How can a small protein hold on to a surface where acidic side chains sit right beside greasy ones? Carboxylates are costly to pull out of water unless they are given a partner, while hydrocarbon is best covered by something of matching shape. That was the problem posed by this site on an 8-oxo-dGTP diphosphatase from Actinomycetes, and the binder set against it was a helical miniprotein of 93 residues.

The target sequence was: MMLTVAAAVVLREGRLLVVSKQAAPDVFYLPGGKLEPGETHEQAMRREVHEELGVVVREAEHFLDVEAPAAIERVPMSLTVFLAEIDGEPARQAELAALDWVADATRPGLGPAIRDHVIPALVDAGLLAGSS

The starting binder was: SERRRELLAQIEALADDPDADVDDFKARFAAEGSDEDAKNLIIIILALKRVYERRRRAGEDPAEDQRKIELLRRLQSALLSNVAERRQRREAE

Here is the predicted structure of the unmutated complex.
Amino acid sequence: MMLTVAAAVVLREGRLLVVSKQAAPDVFYLPGGKLEPGETHEQAMRREVHEELGVVVREAEHFLDVEAPAAIERVPMSLTVFLAEIDGEPARQAELAALDWVADATRPGLGPAIRDHVIPALVDAGLLAGSS
Amino acid sequence: SERRRELLAQIEALADDPDADVDDFKARFAAEGSDEDAKNLIIIILALKRVYERRRRAGEDPAEDQRKIELLRRLQSALLSNVAERRQRREAE
């Protein structure tokens, strides 16, 4: 079974926003979720950011497509990643346990997609400095 | 800088070319480009995508602007793939 997921990269002050759910609070991934029937990937990302964080995405643009194991379900995942600009301060909503802002891939608990693909790609693109 | 201006000109020429060959671009940039050039090009591509997205919403020639946006997405993906492949080779050594 393959999950189809859309997610947001939100960058502030050289750090990437990551979240965790109450069901697995030590596992961190990008804000986002599965597509619903009839949604585009961008629509799913925008809906999930609003549901999870209580903010509206002002602008978004596609950045990266990733195939990697899902952080919680541990099944194959097709992940579409957008660079997203949000209005206001993200806050925990829905079933989120935590928000964190990370500067690199060394944080314990980062899901495979973020650790092995998204953060390296952000560093490769010059959008995140990475380990110093 | 002179290099950044050269890179911008290359991307604009590709965006204006309805027959642009992304695979050829990927191969040539892998052989001749640098990771620093790739970072500069990705920033340029992101900025140009925003320009064409605004123009497409303004509606003067939305199909042409959409074509340019789609090409730029493909060029970006090719550049990221090149940088990742070079990084992976370095880590394997």

Every structure and every effect on binding here was a computational judgement of a modelled interface, and none was measured.

The site had two parts. The target's strands carried the acids E59, E61 and E85 together with H62, F63, L64 and L83, and a target helix carried P120, A121, D124 and A125 before running into a loop at G126.

The starting binder met this surface with its third and fourth helices. From helix 3, K39 and I42 lay against the end of the target helix, L46 rested on target E61 and L83, K49 hydrogen-bonded to the backbone of target H62, and R50 formed salt bridges with target E61 and E85. From helix 4, Q76 hydrogen-bonded to the backbone of target F63, L80 covered that residue's side chain, and V83 and R87 met target D124. This design was our first reference, meaning the best design so far, on which each new change was made.

The first design carried V83K, in helix 4 of the binder. Think of it as a predicted downgrade to binding. The valine had rested against target D124, and one might imagine a lysine pairing with that acid, but the lysine could not be placed with any certainty. A compact side chain may have suited this spot better than a long, charged one, especially with binder R87 already engaging the same carboxylate. The valine stayed.

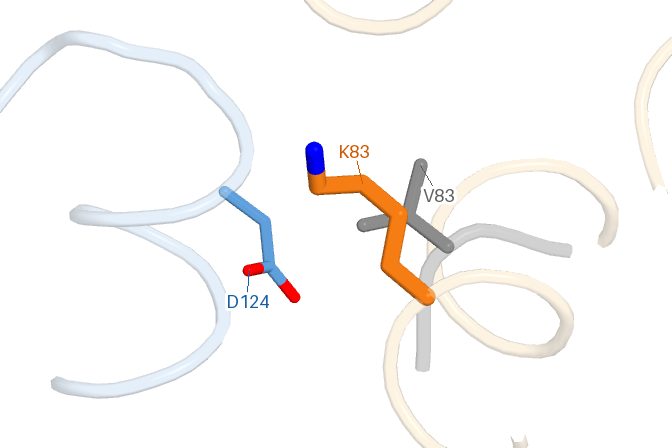
The binder's V83K change beside target D124, with the old side chain in gray, the new one in orange and target residues in blue. Here and below, any dashes link polar atoms that lie close in one sampled model; the text counts only contacts that most of the models share.

When the binder took on E53K, in helix 3, its engagement with the target was predicted to be enhanced. The glutamate had only grazed target E61, one negative charge near another, whereas the lysine formed a salt bridge with it. Meanwhile binder L46 and R50 both lost their contacts with E61, leaving R50 paired with target E85. Replacing a likely repulsion with an attraction apparently outweighed those losses, and this design became the reference.

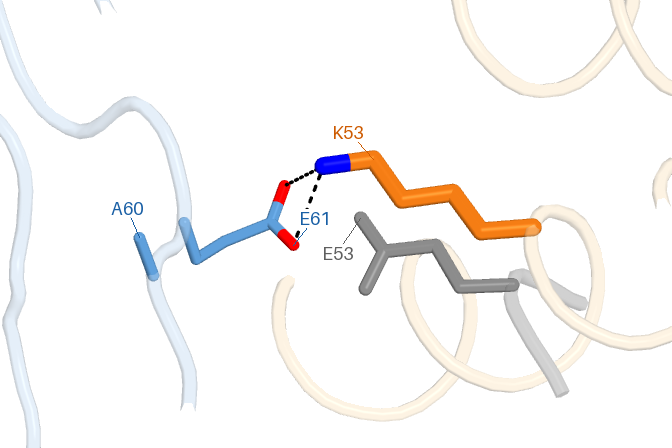
E53K on the binder, shown with target A60 and E61.

With R50Y engineered into the same helix, the target was expected to find the binder a far looser partner. The arginine had supplied the salt bridge to target E85, and the tyrosine had no reliable modelled position. We cannot say what the ring would have touched, but a neutral phenol cannot replace a positive charge, so the missing ion pair was a reasonable suspect. The reference kept R50.

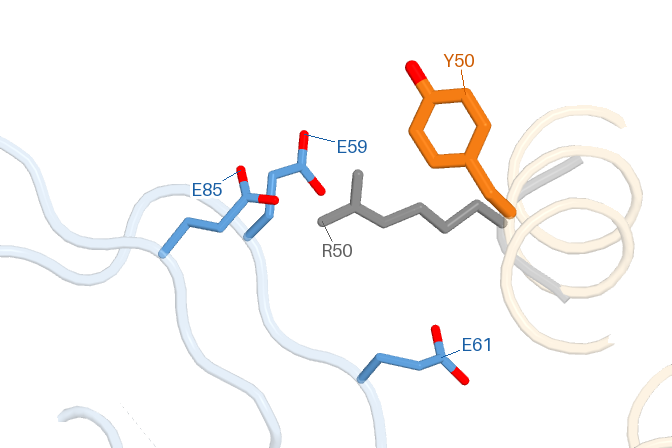
R50Y laid onto the earlier design's pose, with target E59, E61 and E85.

Next came R73Q, in helix 4, and computed binding increased relative to the reference. The arginine had made only glancing contact with target H62, while the glutamine settled against it. Glutamine is shorter and uncharged, yet still polar, and it may simply have fitted more easily beside the histidine ring. The new reference carried both E53K and R73Q.

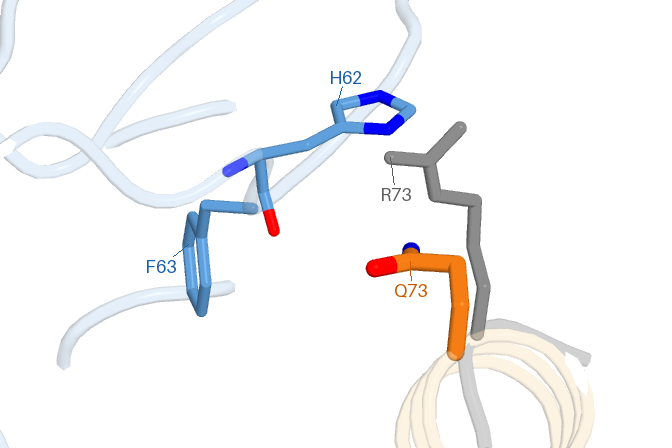
R73Q on the binder, near target H62 and F63.

R87K, farther along helix 4, amounted to a large downgrade in predicted binding. The arginine had formed a salt bridge with target D124, and the lysine hardly reached that residue. Binder L80 picked up a contact with target A125, which did not make up the difference. We often call this substitution conservative, but arginine is longer, and its flat guanidinium group can offer a carboxylate two hydrogen bonds at once. That reach and geometry probably mattered here, and R87 was retained.

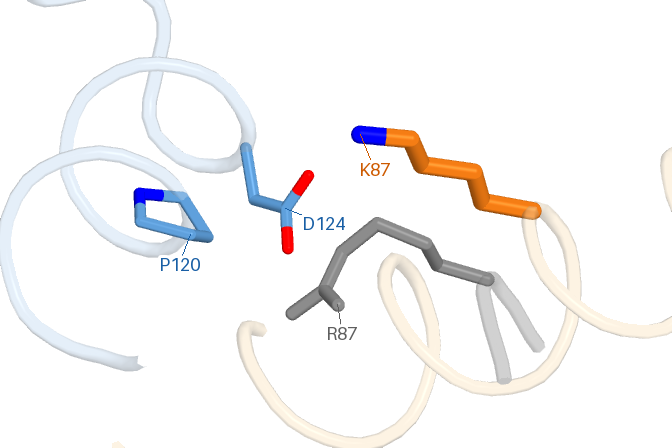
R87K on the binder, with target P120 and D124.

Once the binder took on K53Y, back in helix 3, its modelled engagement was severely impaired. The tyrosine lay against target E61 and hydrogen-bonded to the backbone of target H62, but the lysine's salt bridge to E61 was gone, and binder K39 lost its contact with target A125. Of the negative, positive and aromatic residues seen at position 53, the positive one fared best, which suggested that complementing the acid was worth more than adding neutral contacts. The lysine stayed in the reference.

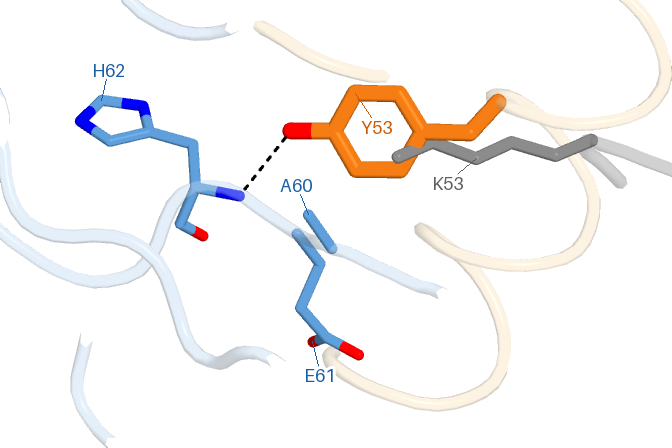
K53Y on the binder, alongside target A60, E61 and H62.

Building in K49Y, one helical turn away, was predicted to give the target a much looser partner. In the reference, this lysine lay along target E61, formed a salt bridge with it, and hydrogen-bonded to the backbone of target H62. No dependable placement emerged for the tyrosine. A flexible chain with a charged tip seemed well suited to doing those jobs together, which would be hard for a rigid, neutral ring. The change was dropped.

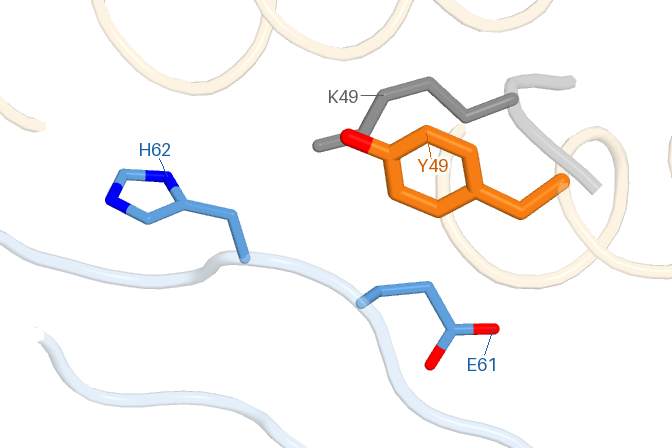
K49Y on the binder, with target E61 and H62.

For the L80F design, binding was expected to fall far below that of the reference. The leucine, on helix 4, had sat against target F63. The phenylalanine kept that contact and also reached target L64, A121 and A125, so the contacts alone did not explain the loss. Perhaps the ring was too bulky for the space between the target's strand and helix, since touching more residues need not mean fitting them better. L80 remained.

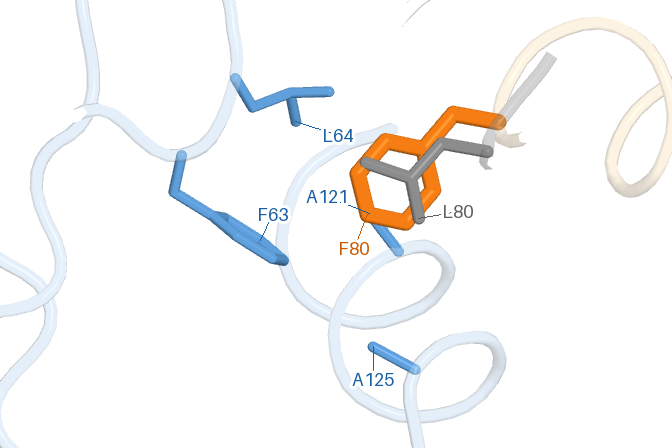
L80F on the binder, among target F63, L64, A121 and A125.

Then came R50E, in helix 3, which you can think of as a steep downgrade to computed binding. In place of the arginine's salt bridge to target E85, the glutamate brought a negative charge close to target E59 and E61. An attraction had probably become a repulsion. Taken with the tyrosine result, this pointed to a need for positive charge at position 50, and the arginine was kept.

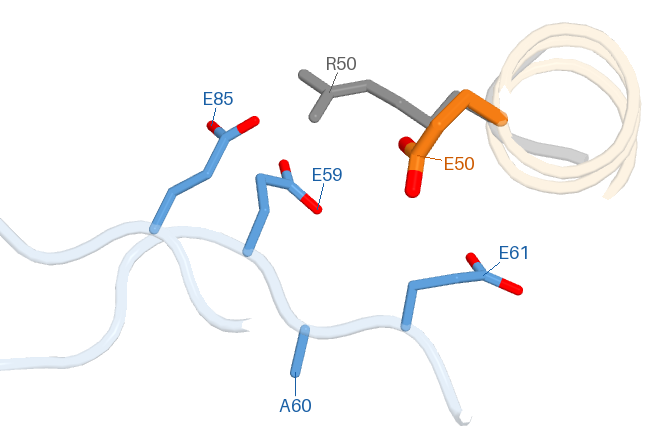
R50E on the binder, facing target E59, A60, E61 and E85.

With L80V in helix 4, the binder's engagement was predicted to be badly impaired. Where the leucine had rested on target F63, the valine only brushed F63 and L64. Valine is a carbon shorter and branches close to the backbone, so it likely could not span the gap, and it is also less comfortable in a helix. Leucine had now outranked both a larger and a smaller hydrophobic residue, and it stayed.

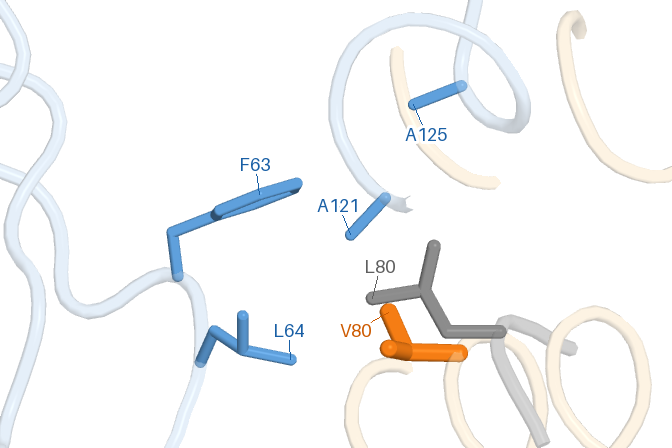
L80V on the binder, shown with target F63, L64, A121 and A125.

When I42Q was introduced into helix 3, the target was expected to find the binder a much weaker partner. The isoleucine had covered target A125, and the glutamine's position was left uncertain. An alanine side chain offers only a methyl group, with nothing to satisfy an amide, so the loss of a nonpolar match was a plausible cause. The reference held on to I42.

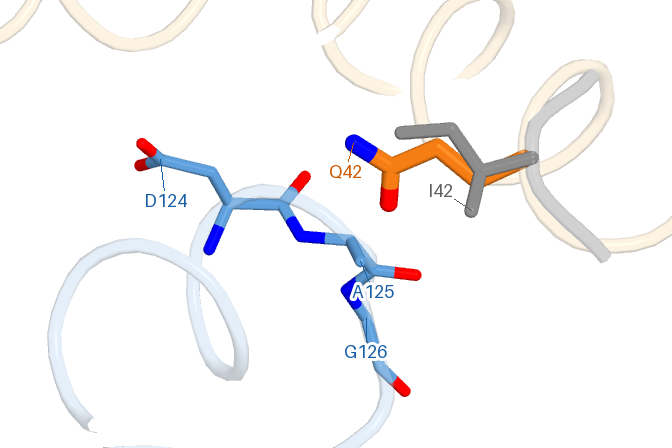
I42Q laid onto the earlier design's pose, with target D124, A125 and G126.

In the N82I design, modelled binding rose above that of the reference. Neither the asparagine nor the isoleucine at this helix 4 position kept up any contact with the target, although binder R87 now also leaned on target P120. Direct contacts therefore did not account for the gain. Asparagine is a relatively poor helix former, and replacing it may have steadied the stretch that presents R87, but that was only an inference. N82I joined E53K and R73Q in the reference.

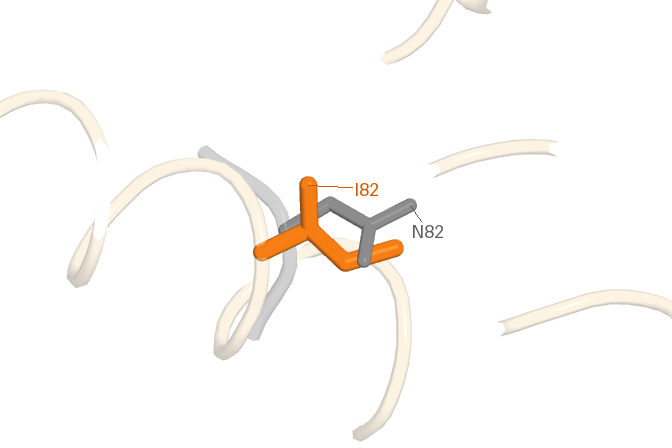
N82I on the binder, with no target residue close enough to be drawn.

K49R, in helix 3, came out as a predicted downgrade. The arginine preserved the salt bridge with target E61 and the hydrogen bond to the backbone of target H62, but it no longer lay along E61 as the lysine had. Elsewhere, binder K39 gained contact with target D124, K53 settled against E61, and Q73 hydrogen-bonded to H62, while R87 came away from target P120. Such mixed shifts allowed no single explanation, though the slimmer lysine may have fitted more closely. It was retained.

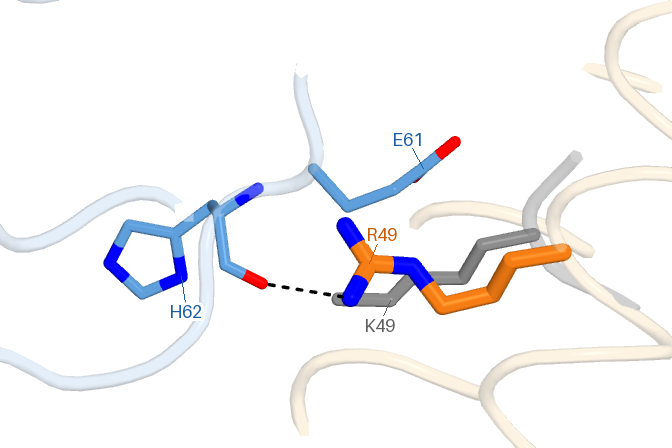
K49R on the binder, next to target E61 and H62.

When the binder adopted K39V, earlier in helix 3, its hold on the target was computed to weaken. The lysine had lain across target A125 and G126, whereas the valine scarcely reached those residues or D124. The contact between binder R87 and target P120 was lost as well. K39 had shown no salt bridge, so its value may have been in the length of its hydrocarbon chain. The reference was unchanged.

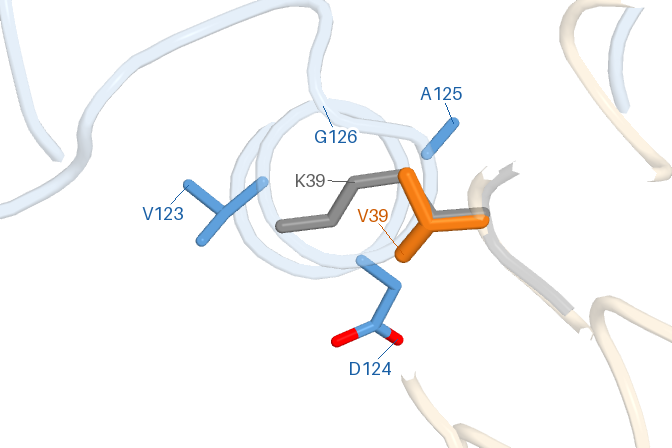
K39V on the binder, with target V123, D124, A125 and G126.

With L80M built into helix 4, the target was predicted to find the binder a looser partner. The methionine kept the leucine's contact with target F63 and added one with L64, so again extra contact brought no benefit. The penalty was smaller than for phenylalanine or valine, perhaps because methionine is close to leucine in size, though its greater flexibility makes it costlier to hold still. The leucine stayed.

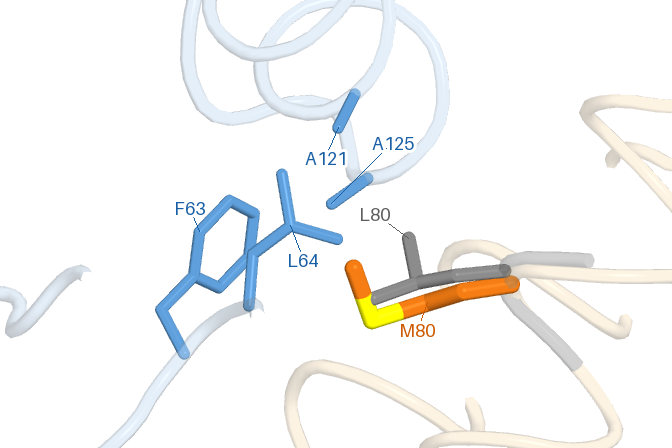
L80M on the binder, beside target F63, L64, A121 and A125.

R87K was then made on the reference that now included N82I, and binding was expected to decrease sharply. The arginine had both rested on target P120 and paired with target D124, and the lysine managed only a faint contact with D124. Binder K39 gained a contact with that acid without rescuing the design. Seeing the same outcome in two backgrounds strengthened the inference that charge alone was insufficient here, and R87 was kept.

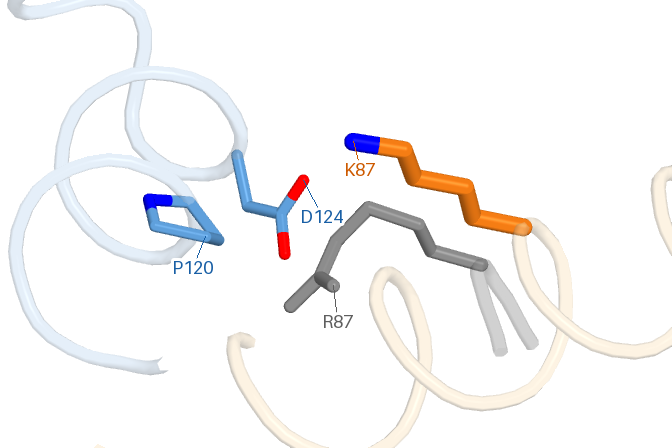
R87K on the binder, drawn with target P120 and D124.

The best design overall was therefore the one carrying E53K, R73Q and N82I. Its predicted binding was far better than that of the start, and its interface was modelled with confidence.

Its sequence was: SERRRELLAQIEALADDPDADVDDFKARFAAEGSDEDAKNLIIIILALKRVYKRRRRAGEDPAEDQRKIELLQRLQSALLSIVAERRQRREAE

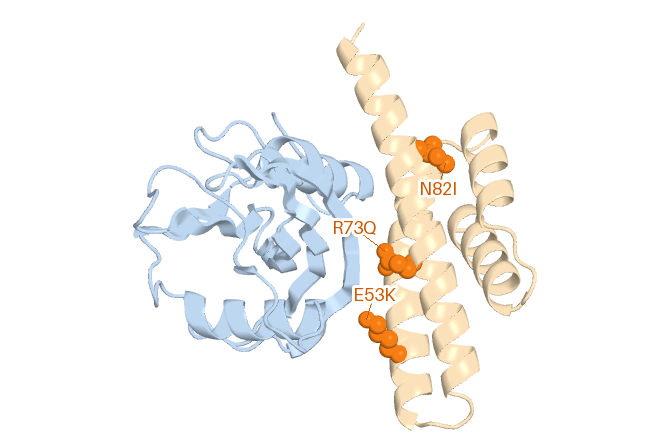
The whole final complex, with the target in pale blue, the binder in pale orange and the side chains that differ from the start as orange spheres.

So what did this target want from a binder? Along the acidic strands, the predictions favored positive charges on binder helix 3, with lysines at 49 and 53 for target E61 and an arginine at 50 for target E85. The strand backbone took hydrogen bonds from binder K49 and Q76, while a glutamine at 73 suited target H62. For the nonpolar surface, they favored binder I42 against target A125 and a leucine at 80 against target F63. Binder L46 covered target L83, although neither it nor Q76 was ever varied. Around the target helix, they favored a long lysine at binder position 39, a compact valine at 83 and an arginine at 87 to pair with target D124, with isoleucine preferred to asparagine at 82, away from the contact surface.

The predictions argued against acids or tyrosines facing the target's glutamates, against a polar residue at binder position 42, and against making position 80 larger, smaller or more flexible. They also warned against treating lysine and arginine as interchangeable, because binder position 49 did better with lysine and position 87 did far better with arginine.